The target is the anaerobic benzoate catabolism transcriptional regulator of Enhygromyxa salina, possibly a single domain of it.

Target sequence: MDIEERPNWGPSEVELGRHLRQLRLDLSLGEEQVATRSGLQIEVIRALELGQHAADVDTLRSFAQALDMGLGELFTLWERQVLARRWGV

Starting nanobody, numbered sequentially along the chain: QVQLQESGGGLVQAGGSLRLSCKASGISFSFYVVTWYRQAPGKERELVALIAILGGTKTVDSVKGRFTISRDNVQNTVYLEMNNLKPEDTAVYYCNALDILFLRDYWGQGTQVTVSS

Here is the predicted structure of the unmutated complex.
């Protein structure tokens, strides 16, 4: 197993953003719907999903609420993806 | 400056037990995925066990039922309880802590475990 500090993932913000976008798409939600539900500007939604916005707790919480989930559930799903990708679990 | 310090290794006869500890400074383990790896001479480093931030654990099949990983967030320490040790468990054991938001990890220096027949 390789001990490199950075695995074959891209920058962490890009990978998180990709995950958030997929969650939105899995629920068949458009960017404007998420903006309306979250109260975030659509530019923030787009930047977050592209990894161009530093994810902070309040922004992630608002995004999660637009998907009808709590921040804890969002974090749990993200951790699960990281564990699967890095360790196959 | 983050430091992980493994301890608890040593020489033990087959069938015996050891408890490894990994104590952290500079980070709080409650926010990290913590993993034990091992590397025997001439072999690649391999995963042994992990404990997720929310407490779920995984151990590899070769040590399942014999090794248990646990976390004590008050002591900022992760343990690997190793029972029914076998000569093939002989290796240097390493602790790793991963920040899943930044995908940055930290490594300890390792502790030697030697199991004699």
């Amino acid at each position: 197993m390789d001990i490199e500090e950075r695995p074959n993932w891209g920058p962490s913000e890009v990978e998180l953003g990709r995950h958030l976008r997929q969650l939105r798409l899995d629920l068949s939600l458009g960017e404007e719907q998420v903006a309306t539900r979250s109260g975030l500007q659509i530019e923030v939604i787009r930047a977050l999903e592209l990894g161009q916005h530093a994810a902070d707790v309040d922004t992630l919480r608002s995004f999660a609420q637009a998907l009808d989930m709590g921040l804890g559930e969002l974090f749990t799903l993200w951790e699960r993806q990281v564990l699967a990708r890095r360790w196959g679990v | 400056q983050v430091q992980l310090q493994e301890s608890g290794g040593g020489l033990v006869q087959a069938g015996g037990s050891l408890r490894l500890s990994c104590k952290a400074s500079g980070i709080s383990f409650s926010f990290y995925v913590v993993t034990w790896y091992r590397q025997a001479p001439g072999k690649e480093r391999e995963l042994v066990a992990l404990i997720a931030i929310l407490g779920g654990t995984k151990t590899v099949d070769s040590v399942k039922g014999r090794f248990t990983i646990s976390r004590d967030n008050v002591q900022n320490t992760v343990y690997l309880e190793m029972n029914n040790l076998k000569p093939e468990d002989t290796a240097v054991y390493y602790c790793n802590a991963l920040d899943i938001l930044f995908l940055r990890d930290y490594w300890g220096q390792g502790t030697q475990v030697t199991v004699s027949s």

Every structure and binding outcome here is computed, not measured.

Step 1 makes T35I/K58T/I100D/L101I in the starting nanobody, and predicted affinity falls sharply. The variant cannot be placed on the target with confidence. In the starting design, CDR3's Ile100 rests against the target's Trp78, Glu79 and Val82. Aspartate would bring a negative charge into that largely nonpolar site, next to a glutamate. It is a plausible cause, though the four substitutions cannot be separated.

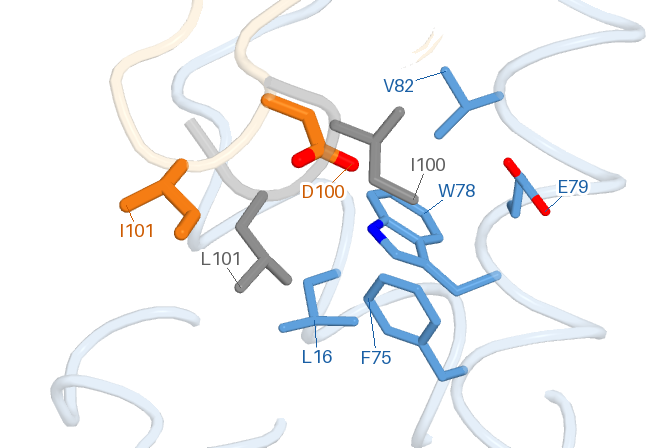
I100D and L101I near the target's Phe75, Trp78, Glu79 and Val82, overlaid on the earlier pose, with old side chains gray, new ones orange and target residues blue. Here and below, any dashes link polar atoms that lie close in one sampled model; a bond that most other predictions lack is treated as absent in the text.

In step 2, V33G/I53M/L101F/L103R comes out far behind in the prediction, with no reliable binding mode. Glycine removes the CDR1 side chain that meets the target's Leu83 and Trp87. Arginine puts a long, charged group where the binder's Leu103 lies against the target's Trp9, Ser12 and Val82. Either could cost nonpolar contact. The starting design remains the incumbent.

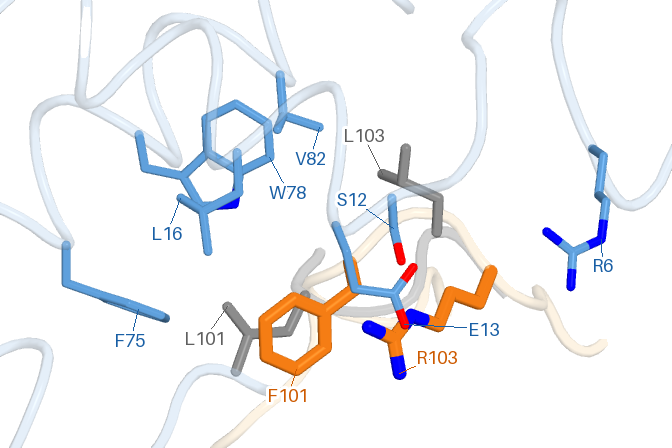
L103R and L101F overlaid on the earlier pose, near the target's Arg6, Ser12, Phe75 and Val82.

Step 3 tries V33P/L54F/K58Y/L101F, and the modelled interface improves. In CDR2, Leu54 touches only the target's Thr76, whereas Phe54 spreads over Phe75, Thr76 and Glu79 and makes a backbone hydrogen bond to Glu79. The binder's Tyr58 keeps the contact with target Val89, and its Phe101 keeps those with Ser12 and Phe75. Pro33 holds the target's Leu83 but leaves Trp87, while the binder's Leu50 gains Leu83. Broader coverage of the helix by Phe54 may explain the gain, but it is not tested alone. All four substitutions pass into the new incumbent.

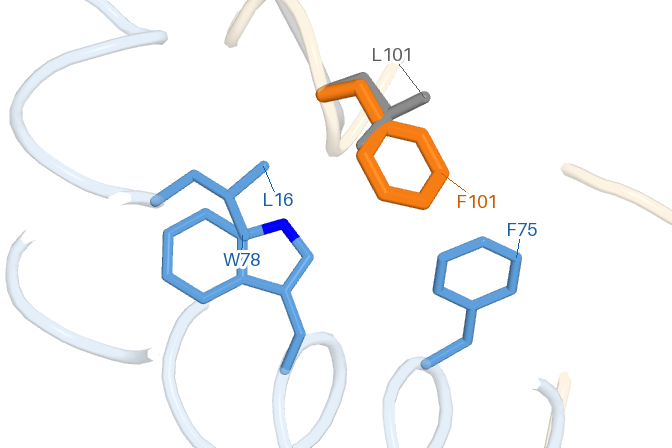
L101F beside the target's Leu16, Phe75 and Trp78.

With P33Q/F54L/G55S/F101W in step 4, predicted affinity falls. The binder's Gln33 still meets target Leu83, and Ser55 adds hydrogen bonds to target Glu79. Trp101 reaches the target's Leu60, Phe75 and Trp78 but gives up the backbone bond to Ser12. Leu54 keeps only its backbone bond, and the binder's framework Tyr37 loses its hydrogen bond to target Trp87. The new contacts apparently do not repay the losses.

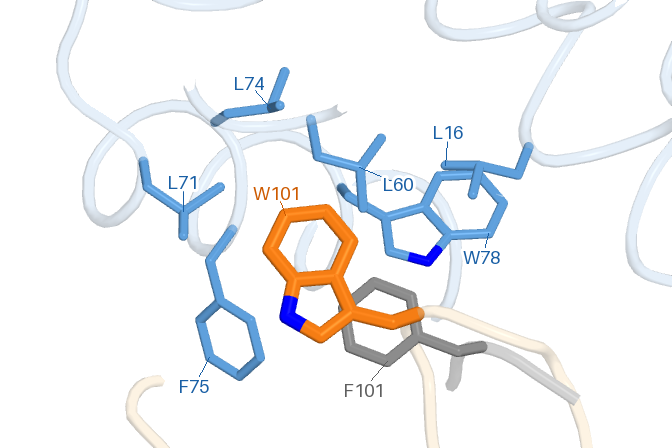
F101W among the target's Leu60, Leu71, Leu74, Phe75 and Trp78.

Step 5, I53A alone, leaves predicted affinity about level. Alanine loses isoleucine's packing against the target's Glu79 but retains the backbone hydrogen bond to it, suggesting that the main chain matters more here than the side chain. The incumbent keeps Ile53.

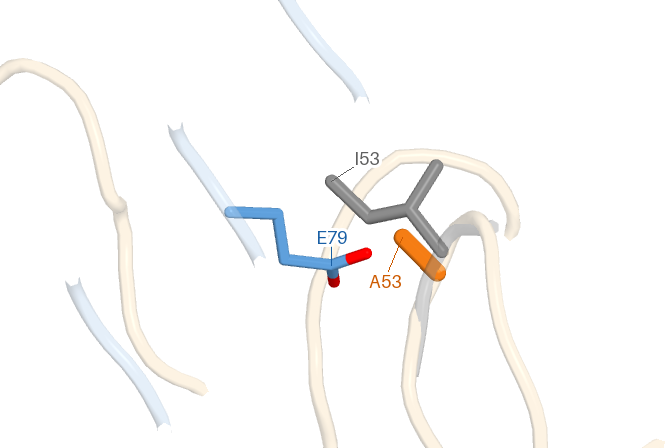
I53A next to the target's Glu79.

L50V/Y58V/D105L, in step 6, underperforms badly in silico and yields no dependable complex. Leucine cannot reproduce the salt bridge between the binder's Asp105 and the target's Arg86. The two valines also shorten side chains that cover the target's Leu83, Trp87 and Val89, so lost charge pairing and lost packing may both contribute.

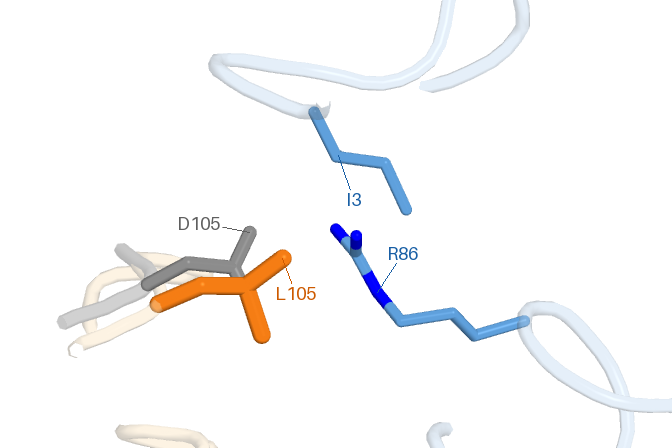
D105L near the target's Ile3 and Arg86.

Step 7 introduces P33M/A52G/F54D/Y58R, and the modelled interface deteriorates severely. No pose is trustworthy enough to read, but the incumbent suggests a reason. Aspartate replaces the Phe54 ring with a carboxylate beside the target's Glu79, which would remove packing and pair like charges. The other three substitutions may add to the damage.

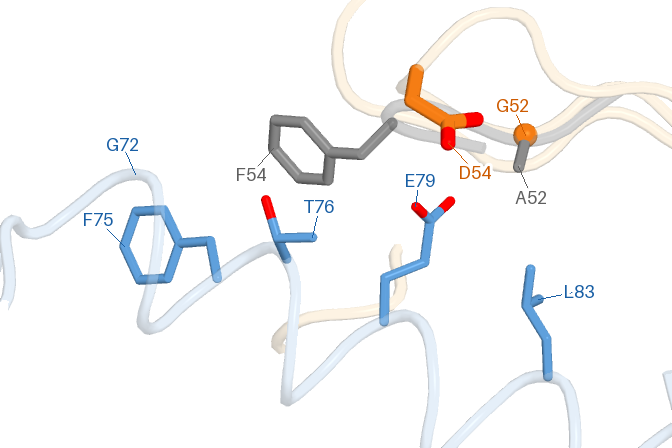
F54D and A52G overlaid on the earlier pose, near the target's Phe75, Thr76, Glu79 and Leu83.

In step 8, G56L makes no appreciable difference to the prediction. Neither glycine nor leucine at this CDR2 position touches the target consistently, so the extra bulk seems to be tolerated without being used. The incumbent stands.

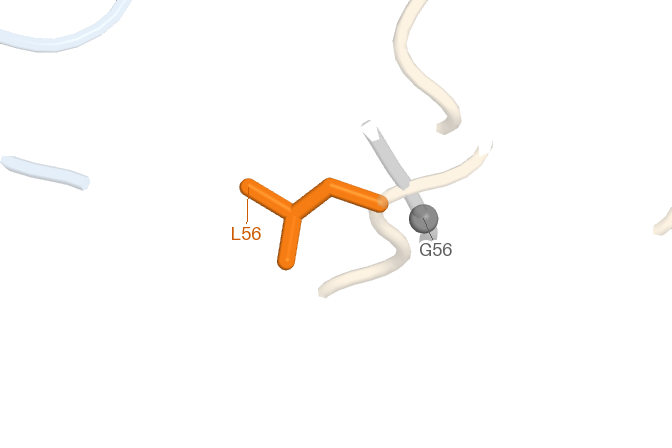
G56L, with no target residue near enough to be drawn.

For T35Q/I53T/L98N/F101P in step 9, predicted affinity falls steeply and the binder's placement becomes uncertain. The incumbent's Thr35 and Leu98 both lean on the target's Trp87, and polar amides probably suit that ring less well. Proline at 101 removes the aromatic contact with target Phe75. It also lacks an amide hydrogen and restricts a backbone that hydrogen-bonds to target Ser12.

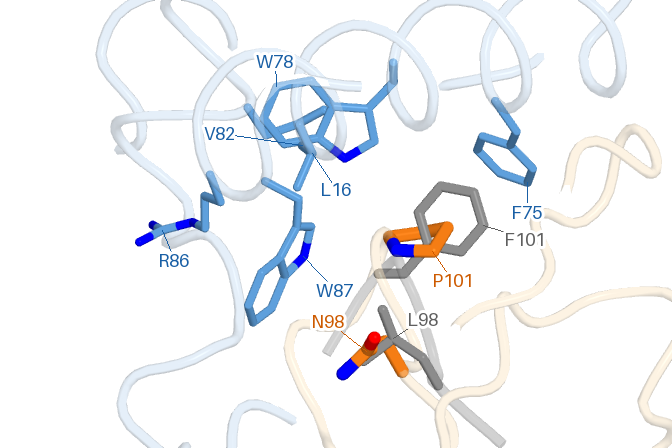
F101P and L98N near the target's Phe75, Trp78, Arg86 and Trp87.

Step 10, P33S/L50I/F101L/F102H, comes out roughly even in the prediction. The binder's Ile50 covers target Leu83 and Trp87 as leucine does, but Ser33 only grazes the surface. Leu101 keeps the bond to target Ser12 while losing Phe75, and position 102 stays marginal. The binder's Tyr37 and Leu98 let go of target Trp87 as its Asn96 takes up contact there, and its Ala52 and Gly55 engage target Glu79. Gains and losses appear to cancel, and nothing is carried forward.

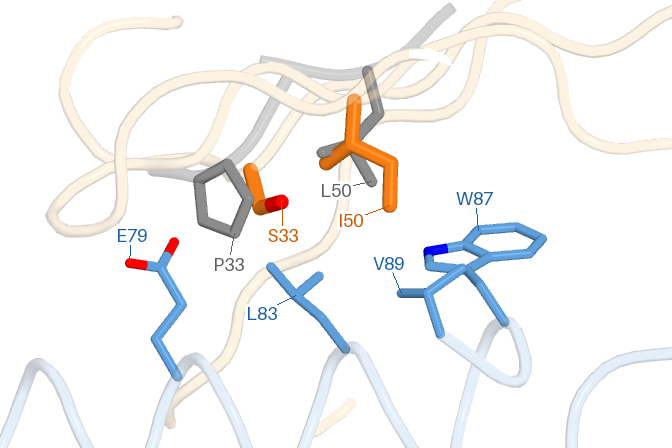
L50I and P33S near the target's Glu79, Leu83, Trp87 and Val89.

Step 11 combines F54K/L98F/I100V/F102Q and underperforms by a wide margin in silico, without a credible pose. Lysine could in principle pair with the target's Glu79, but it lacks the flat surface of Phe54. Valine trims the binder's Ile100 where it meets target Trp78 and Val82, and Phe98 adds bulk by target Trp87. The result cannot be assigned to any one of the four.

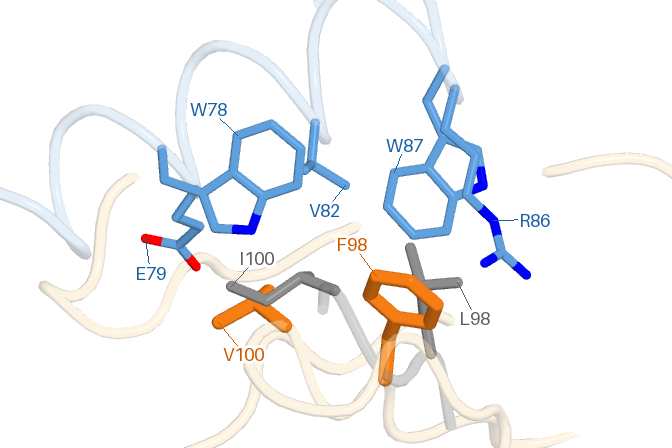
I100V and L98F near the target's Trp78, Val82, Arg86 and Trp87.

Y58R by itself, in step 12, comes out behind in the prediction. Arginine still touches the target's Val89, but the pose shifts: the binder's Leu98 gains target Arg86, and its Leu103 loses target Glu15. Tyrosine's rigid ring may seat this edge better than a flexible, charged chain. This setback is milder than that of step 7, which implicates the other substitutions there too.

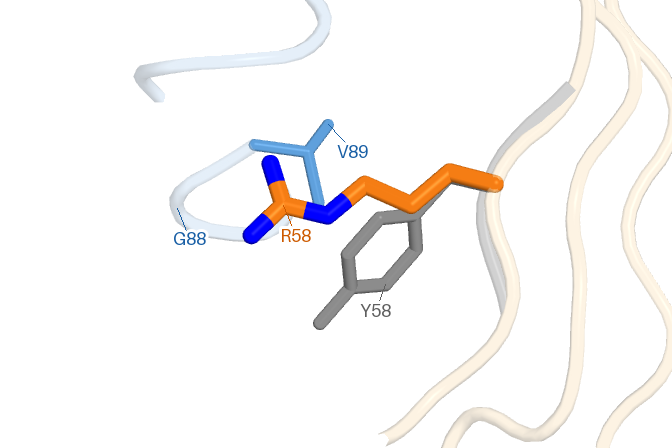
Y58R by the target's Gly88 and Val89, with the old binder overlaid on the new pose.

Step 13 makes F54T/F101N/D105W, and the modelled interface deteriorates drastically, leaving no well-defined complex. Small polar residues replace the two binder rings that contact the target's Phe75, and tryptophan removes the charge that pairs with target Arg86. As in step 6, loss of Asp105 accompanies a large drop, though again alongside other changes.

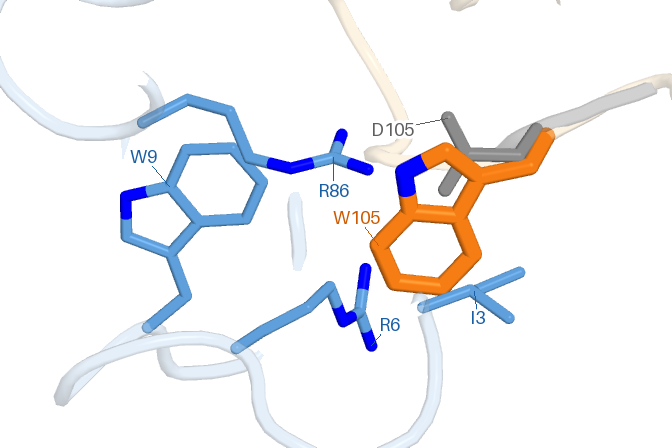
D105W overlaid on the earlier pose, near the target's Ile3, Arg6, Trp9 and Arg86.

With S30G/I53A/G56L in step 14, predicted affinity rises. The binder's position 30 has no lasting target contact before or after, Ala53 keeps the backbone bond to target Glu79, and Leu56 just brushes target Val89. The clearest change is at the binder's Phe54, which now also lies against target Arg80 and Leu83. I53A and G56L are each neutral alone, so the gain may come from S30G or from the combination letting CDR2 settle differently. This variant becomes the incumbent.

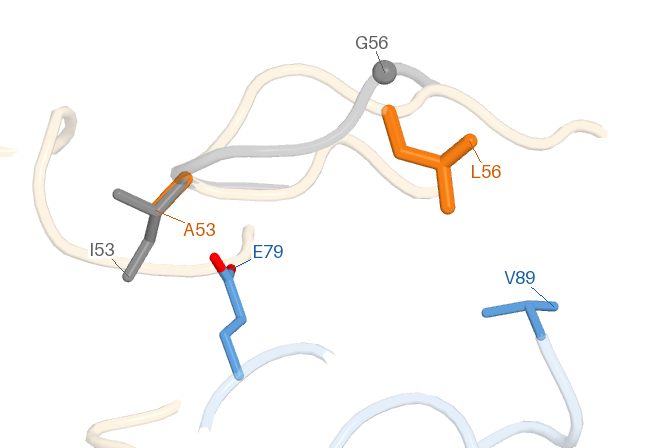
I53A and G56L with the target's Glu79 and Val89.

Step 15, L98M/L103M/R104D/D105H, comes out far behind in the prediction and cannot be positioned reliably. The incumbent's Leu103 nestles against the target's Trp9, Ser12, Glu15 and Val82, with a backbone bond to Arg6, and flexible methionine may fit less snugly. Histidine probably forfeits the salt bridge to target Arg86. Aspartate at binder position 104, which has no stable target contact in the incumbent, evidently does not rescue the set.

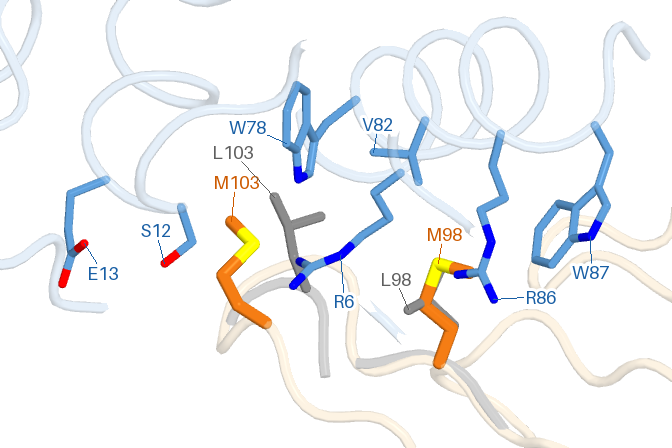
L103M and L98M overlaid on the earlier pose, near the target's Arg6, Ser12, Val82, Arg86 and Trp87.

In step 16, L50F/F54L/Y58F underperforms heavily in silico, with no convincing pose. Phenylalanine may crowd the space by target Leu83 and Trp87 that leucine or isoleucine fills, and Phe58 drops tyrosine's hydroxyl. Leucine at 54 offers less surface to the target's Thr76, Glu79, Arg80 and Leu83. The starting design also has Leu54, so that substitution alone is unlikely to explain the lost pose.

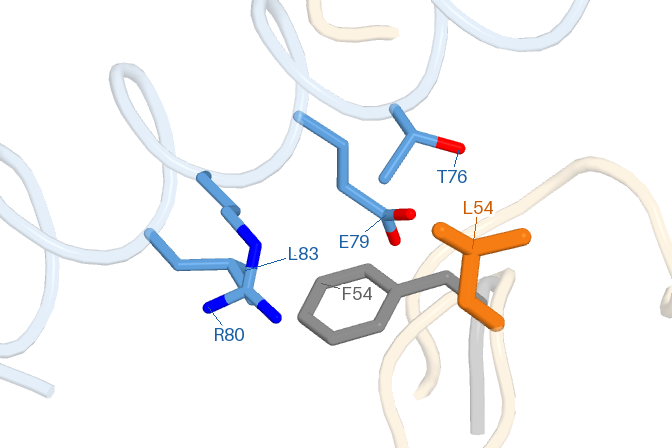
F54L overlaid on the earlier pose, near the target's Thr76, Glu79, Arg80 and Leu83.

Step 17 tests L98F alone, and the modelled interface improves. The incumbent's Leu98 touches only the target's Trp87, whereas Phe98 reaches Trp9, Val82, Arg86 and Trp87. The larger ring appears to bridge the target's N-terminal loop and C-terminal helix, outweighing the loss of contact between binder Leu103 and target Val82. The drop in step 11 therefore probably comes from the accompanying substitutions, although the background differs. Phe98 is kept.

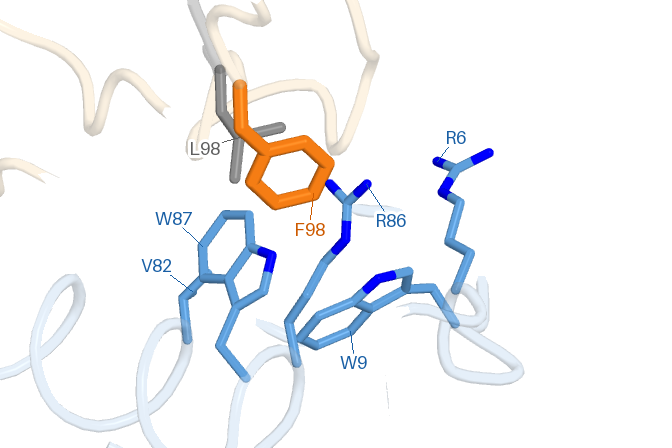
L98F among the target's Arg6, Trp9, Val82, Arg86 and Trp87.

The best design carries S30G/V33P/I53A/L54F/G56L/K58Y/L98F/L101F. It comes out far ahead of the start in the prediction, and its modelled interface has moderate confidence.

Final sequence: QVQLQESGGGLVQAGGSLRLSCKASGISFGFYPVTWYRQAPGKERELVALIAAFGLTYTVDSVKGRFTISRDNVQNTVYLEMNNLKPEDTAVYYCNAFDIFFLRDYWGQGTQVTVSS

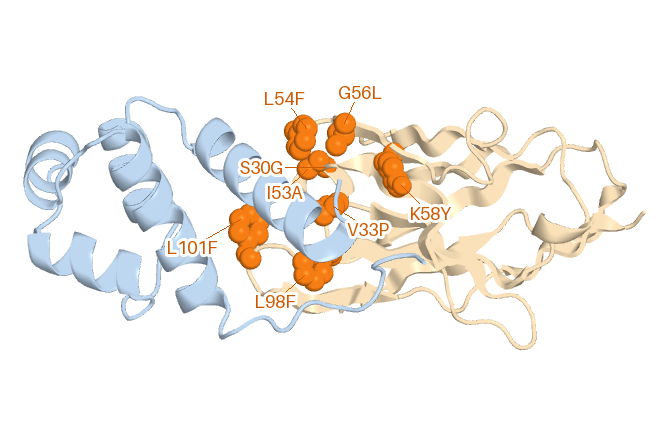
The whole final complex, with the target pale blue, the binder pale orange and side chains that differ from the start shown as orange spheres.

The predictions favor a binder that covers the target's helix from Phe75 to Trp87 with nonpolar and aromatic side chains. Phenylalanine at binder position 98, between target Trp9 and Trp87, is the one gain shown in isolation. Phenylalanine also suits 54, along target Thr76 to Leu83, and 101, against target Phe75, while tyrosine beats arginine at 58, by target Val89. Aliphatic residues fit the remaining hollows: leucine or isoleucine at 50, Ile100 by target Trp78 and Val82, and Leu103 by target Trp9. The binder's Pro33, Thr35, Tyr37 and Leu47 complete the surround of target Trp87.

The favored polar contacts are salt bridges from binder Asp105 to target Arg6 and Arg86, and backbone hydrogen bonds from binder 53 and 54 to target Glu79, from 100 to Trp78 and from 101 to Ser12. Alanine suffices at 53. The predictions argue against charged or small polar residues at 54, 98, 100, 101 and 103, against extra bulk at 50, and against removing the acid at 105, though these cautions all rest on substitutions made in groups.